Mutations in a nanobody modelled against a Microbacterium winged helix protein

The target was a winged helix DNA-binding domain-containing protein from Microbacterium, possibly a single domain of it.

Target sequence: MNGTTWLSGANADSPRVSPVHRVRLAPAAARLWRVVAPDGRVIGHLQALGDGPSVRWVAKRFHVASRAFRELGEFWSADDAVQSLLFAR

Starting nanobody (VHH), numbered sequentially along the chain: QVQLVESGGGLVQAGGSLRLSCGASGTISDLLPMGWYRQASGKQRELVASINSGGRTNYADSVKGRFTISRDNAKNTVYLQMNSLKPEDTAVYYCKAVAYEGRIYYDYWGQGTQVTVSS

All structures and outcomes here are computational predictions, and none was measured in an assay.

The first variant changed nanobody Pro33 to Ile in CDR1, and computed binding went up sharply. Proline had packed against target Leu86 and Phe87; isoleucine kept both and also reached His21 and Gln83. Nanobody Asn52 gained a hydrogen bond to target His21, while a few neighboring contacts lapsed. The branched hydrophobic side chain probably filled this helical surface more fully. This became the best design so far.

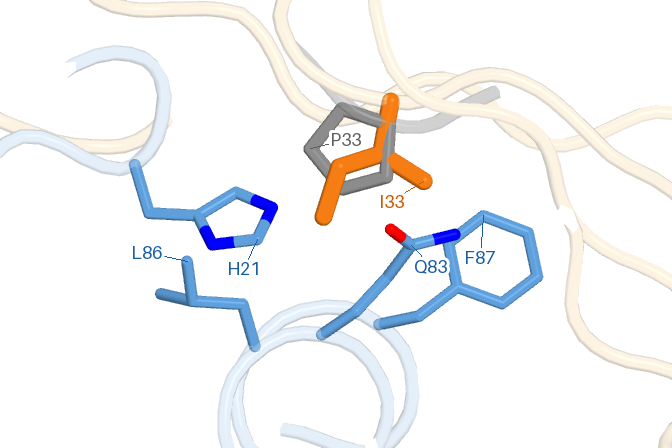
Pro33 to Ile beside target His21, Gln83, Leu86 and Phe87, with the old side chain gray, the new one orange and target residues blue. These views use one predicted model apiece and draw its polar contacts as dashes; the discussion ignores those that don't recur across predictions.

Asn58 to Ile in CDR2, together with Ile104 to Ala in CDR3, gave a higher predicted affinity. Ile58 lay against target Asp80 as well as Gln83, which asparagine had already touched, whereas Ala104 largely withdrew from target Asp39. Nanobody Arg56 lost its salt bridge to target Asp79. Broader packing at 58 may have helped, but neither mutation was tested alone. Both were carried forward.

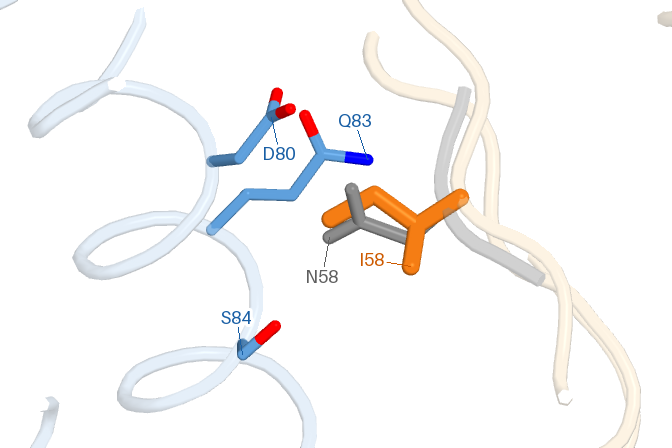
Asn58 to Ile near target Asp80, Gln83 and Ser84.

Ile33 to Leu was combined with Asp107 to Phe in CDR3, and the calculation strongly disfavored the pair. No reliable complex was obtained. Ile33 had covered target Gln83, Leu86 and Phe87, and Asp107 had formed a salt bridge with target Arg89. Phenylalanine cannot supply that charge, although this variant alone could not separate the two effects.

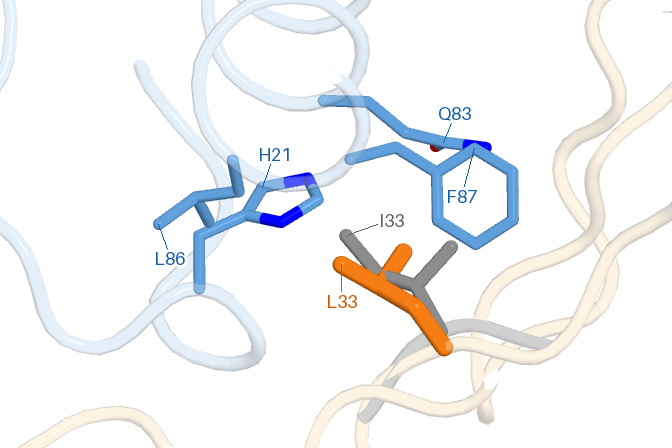
Ile33 to Leu laid onto the earlier design's pose, with target His21, Gln83, Leu86 and Phe87.

With Gly35 to Ile in CDR1 and Ser50 to Lys in CDR2, the nanobody was predicted to bind much more weakly and could not be placed with confidence. Gly35 had grazed target Phe87, while Ser50 had rested against that ring and hydrogen-bonded to Gln83. Either larger side chain might have crowded the space that Phe87 occupied.

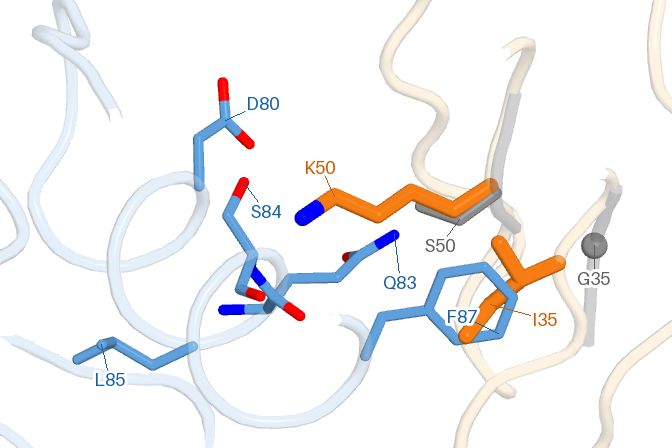
Ser50 to Lys and Gly35 to Ile laid onto the earlier design's pose, near target Gln83, Ser84 and Phe87.

Reverting Ile33 to Pro lowered computed binding. Proline retained target Leu86 and Phe87 but lost Gln83, and nanobody Asn52 no longer packed against target Val20. Small gains by other residues did not compensate, supporting the idea that isoleucine's greater reach mattered.

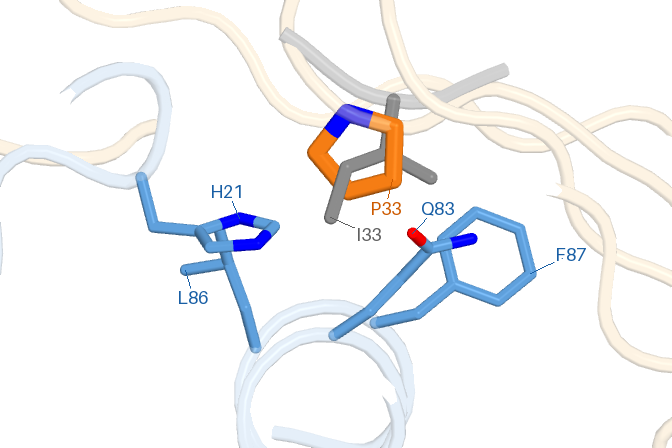
Ile33 to Pro beside target His21, Gln83, Leu86 and Phe87.

Two CDR1 mutations, Leu32 to Ala and Gly35 to Asp, made predicted affinity far lower and left the binding mode unresolved. Leu32 had only brushed target Val20, His21 and Arg22, and Gly35 had brushed Phe87. Burying a carboxylate beside that aromatic ring would be costly, though the smaller residue at 32 could also have contributed.

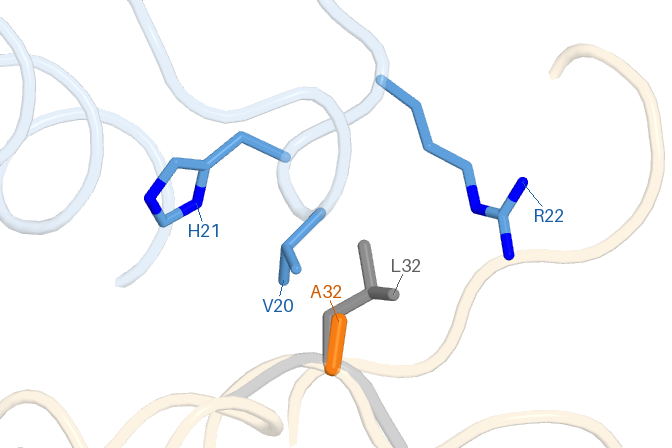
Leu32 to Ala laid onto the earlier design's pose, near target Val20, His21 and Arg22.

The single mutation Ile58 to Lys was heavily disfavored by the calculation. Lysine gave up the packing on target Asp80 and Gln83 and touched Phe75 instead. Despite its positive charge it formed no salt bridge with Asp80, suggesting that this site rewarded compact packing more than an opposite charge.

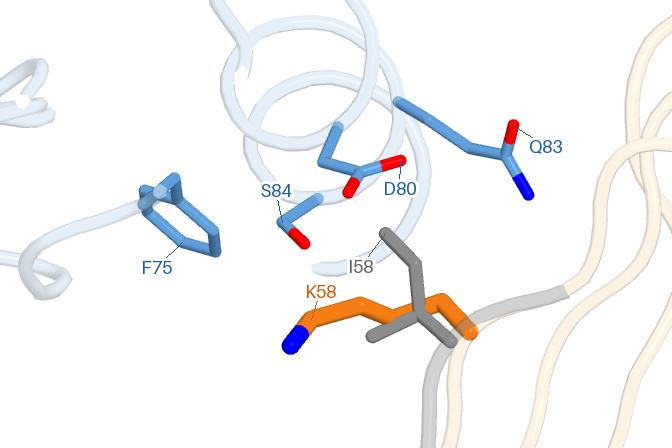
Ile58 to Lys with target Phe75, Asp80, Gln83 and Ser84.

When Ser50 to Gly was paired with Ser53 to Leu in CDR2, computed binding went down. Glycine lost the hydrogen bond to target Gln83 and most contact with Phe87, while Leu53, like serine, scarcely met target Val20. Nanobody Arg56 regained its salt bridge to target Asp79, but the missing serine hydroxyl at 50 plausibly counted for more.

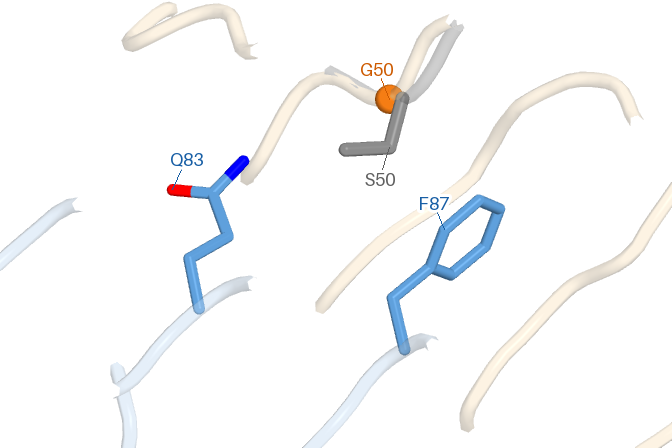
Ser50 to Gly near target Gln83 and Phe87.

Tyr100 to Trp in CDR3 left predicted affinity essentially unchanged. Both rings lay against target loop residues Arg22 and Pro38, so the larger one found no additional partner. Tyrosine was retained.

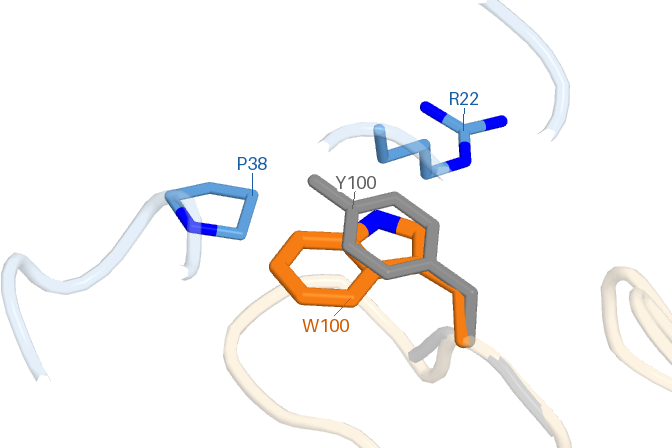
Tyr100 to Trp against target Arg22 and Pro38.

A variant with Leu32 to Ile in CDR1 and Tyr105 to Phe in CDR3 was predicted to bind more tightly. Ile32 settled against target His21, which leucine had hardly touched. Phe105 gave up tyrosine's hydrogen bond to the His21 backbone but kept target Ala37, Pro38 and Leu86, added Arg22 and Val23, and hydrogen-bonded through its own backbone to Arg89. The ring may have sat better in this largely nonpolar patch without a hydroxyl, though either mutation could explain the gain. This became the best design so far.

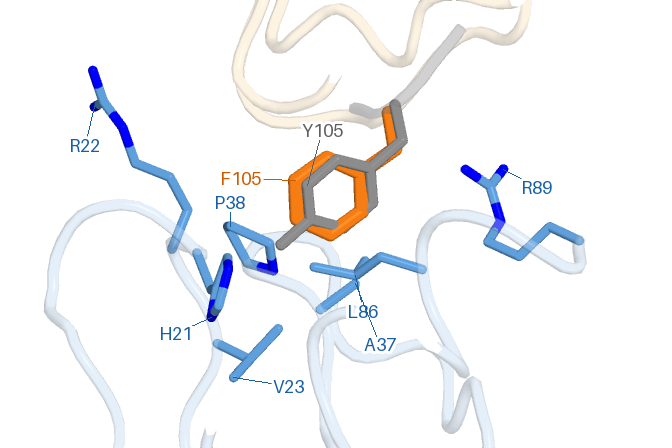
Tyr105 to Phe among target His21, Arg22, Val23, Ala37, Pro38, Leu86 and Arg89.

Ile33 to Leu, this time alone, made little difference to computed binding and was not adopted. Leucine lost target His21 but still covered Gln83, Leu86 and Phe87. This tolerance pointed to Asp107 to Phe as the likelier problem in the earlier pair, although the background design had since changed.

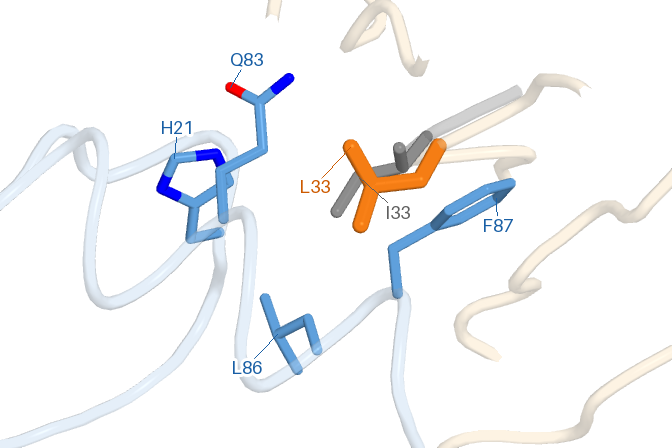
Ile33 to Leu beside target His21, Gln83, Leu86 and Phe87.

For Ile33 to Ser, predicted affinity was much lower, and no dependable pose emerged. A small polar side chain presumably could not replace isoleucine's hydrophobic cover of target His21, Gln83, Leu86 and Phe87.

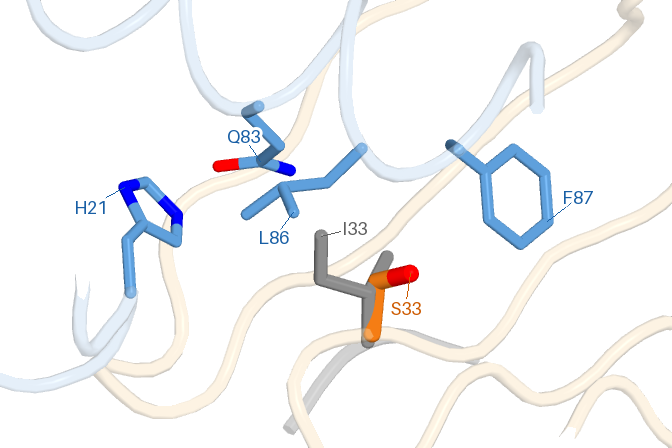
Ile33 to Ser laid onto the earlier design's pose, with target His21, Gln83, Leu86 and Phe87.

The calculation was indifferent to the CDR3 pair Arg103 to Lys and Phe105 to Leu, which was not kept. Leu105 touched only target Leu86 and Arg89, surrendering the ring's contacts with Arg22, Val23, Ala37 and Pro38. Lys103, however, packed on target Pro38 and Asp39, which arginine had only skimmed, and nanobody Tyr100 and Gly102 gained hydrogen bonds to target His21 and Arg22, respectively. These gains may have offset the loss.

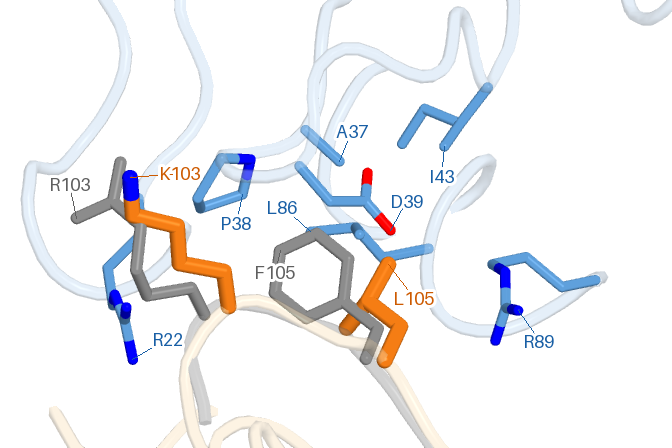
Phe105 to Leu and Arg103 to Lys near target Arg22, Ala37, Pro38, Asp39, Leu86 and Arg89.

Combining Phe105 to Leu with Asp107 to Ser sent computed binding steeply down. The nanobody adopted a different pose, with Leu105 beside target Glu74, Phe75 and Trp76, and Ser107 hydrogen-bonded to target Asp80. Since Leu105 had been tolerated in the previous variant, loss of the salt bridge to target Arg89 was the more probable cause.

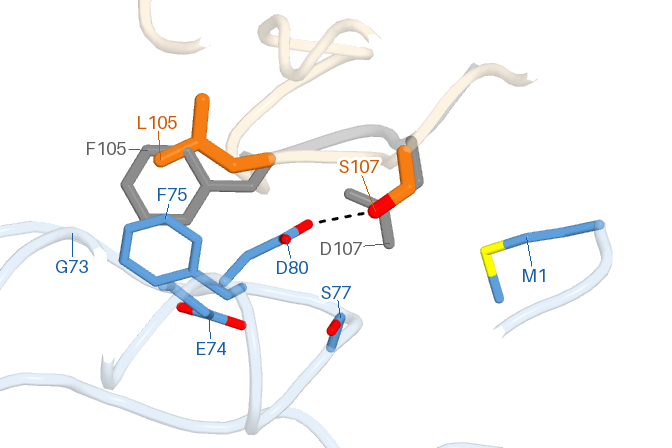
Phe105 to Leu and Asp107 to Ser, with the old binder laid onto the new pose, near target Glu74, Phe75 and Asp80.

Gly54 to Phe in CDR2, with Tyr100 to Phe, produced no appreciable change in predicted affinity. Phe54 reached target Val20 where glycine had made no steady contact, and Phe100 preserved the packing on target Arg22 and Pro38, suggesting that the hydroxyl was dispensable. Why the added contact brought no benefit was unclear. Neither mutation was carried forward.

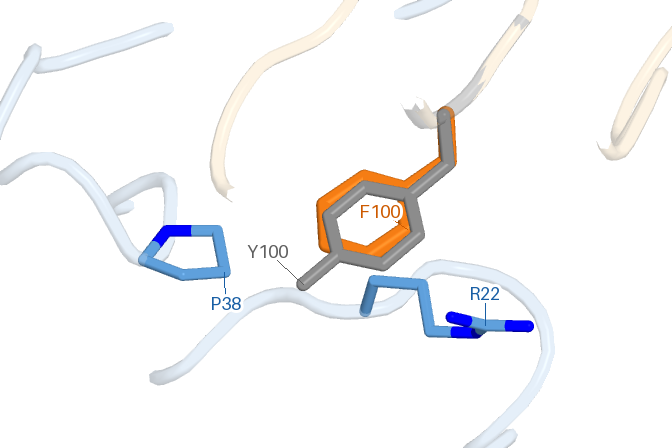
Tyr100 to Phe against target Arg22 and Pro38.

The variant carrying Asn52 to Asp in CDR2 and Asp107 to Thr was predicted to bind far more weakly. Asn52 had hydrogen-bonded to target His21 and Gln83, and Asp107 had paired with Arg89. In a changed pose, Asp52 lay on target Phe87 and Thr107 bonded to Asp80. Aspartate lacks asparagine's side-chain donor and threonine lacks a charge, so either mutation could have removed an anchor.

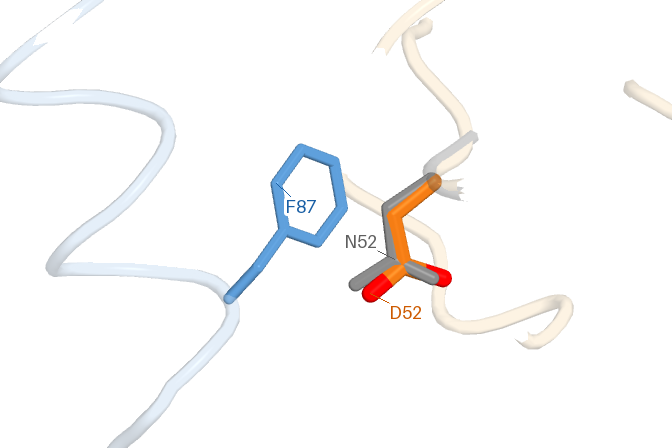
Asn52 to Asp, with the old binder laid onto the new pose, beside target Phe87.

Asn52 to Leu, made alongside Val98 to Ile in CDR3, was also strongly disfavored by the calculation. Leu52 packed against target Val20 and His21 but lost both hydrogen bonds and all contact with Gln83, and nanobody Ile33 lost target His21. Ile98 touched target Phe87 as valine had. The missing amide at 52 was the more evident explanation, though it was not isolated.

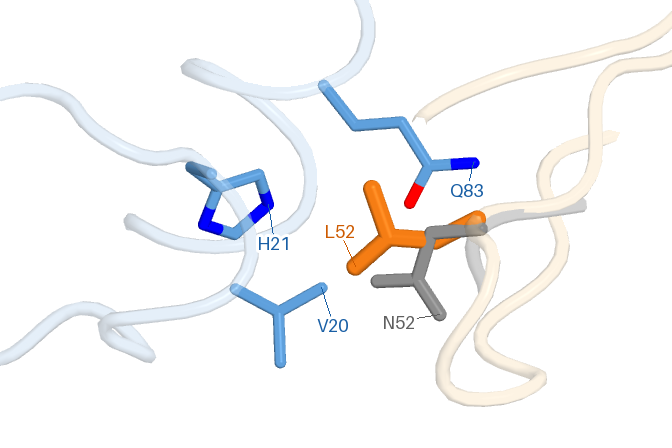
Asn52 to Leu near target Val20, His21 and Gln83.

Predicted affinity was lower after the CDR1 mutations Asp30 to Trp and Met34 to Ile. Tryptophan abolished the salt bridge with target Arg22 and found no steady contact of its own. Residue 34 stayed at the fringe of target Phe87, so the lost charge pair probably mattered, though an effect of Ile34 within the nanobody could not be excluded.

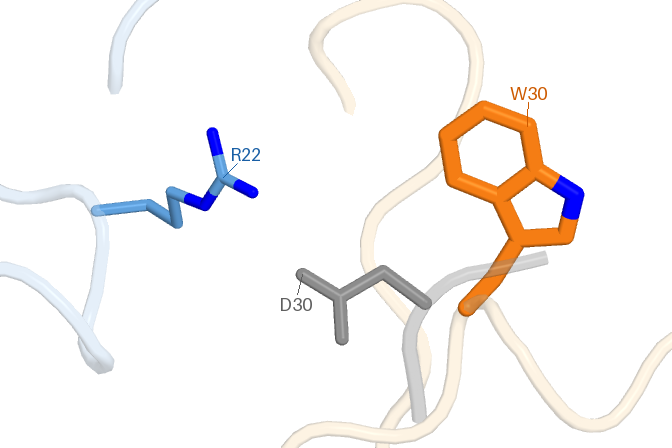
Asp30 to Trp near target Arg22.

With Ile33 to Val and Tyr100 to Ile, computed binding stayed about level. Val33 lost target His21 but held Gln83, Leu86 and Phe87, while Ile100 met Arg22 and Pro38 as the ring had. Nanobody Ile32 and Arg103 gained contacts with target Leu86 and Pro38, respectively. Both mutated positions appeared to accept a smaller hydrophobic residue, but the variant was not adopted.

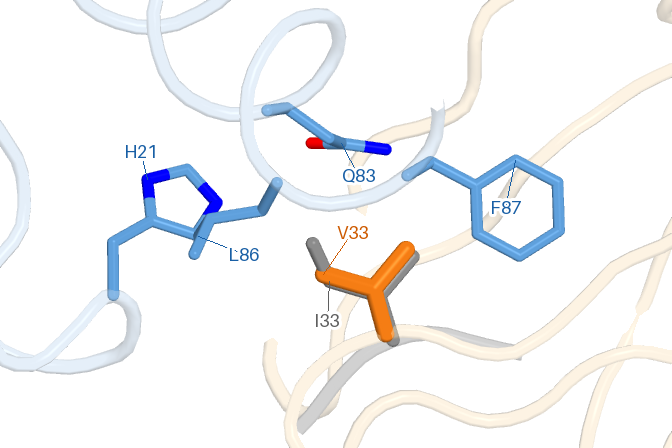
Ile33 to Val beside target His21, Gln83, Leu86 and Phe87.

The best design overall carried Leu32 to Ile, Pro33 to Ile, Asn58 to Ile, Ile104 to Ala and Tyr105 to Phe. It had a confidently modelled interface and was predicted to bind much more tightly than the starting nanobody.

Final sequence: QVQLVESGGGLVQAGGSLRLSCGASGTISDLIIMGWYRQASGKQRELVASINSGGRTIYADSVKGRFTISRDNAKNTVYLQMNSLKPEDTAVYYCKAVAYEGRAFYDYWGQGTQVTVSS

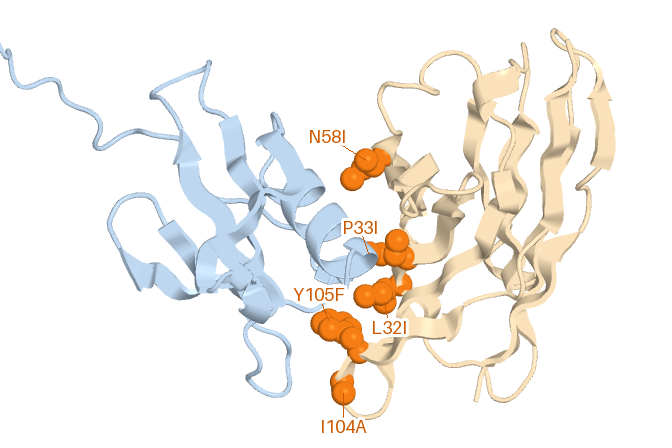
The whole final complex, with the target pale blue, the nanobody pale orange and side chains that differ from the start as orange spheres.

The predictions favored hydrophobic cover of the target helix bearing Gln83, Leu86 and Phe87. Nanobody position 33 was best served by isoleucine, with leucine and valine comparable, and position 58 by isoleucine. Target Phe87 was further enclosed by Ser50, Lys96, Val98 and framework residues Tyr37 and Leu47, of which only Ser50 and Val98 were varied. Against the target loops, Phe105, introduced with Ile32, packed broadly, while position 100 accepted aromatic or aliphatic side chains.

Around this core, the calculation favored keeping Ser50 and Asn52 for hydrogen bonds to target Gln83 and, for Asn52, His21, along with acidic residues at 30 and 107 facing target Arg22 and Arg89. These preferences were inferred from paired mutations and were less certain. The predictions argued against serine or proline at 33, lysine at 58, bulk or charge at 35 and 50 beside target Phe87, and giving up those hydrogen bonds or salt bridges.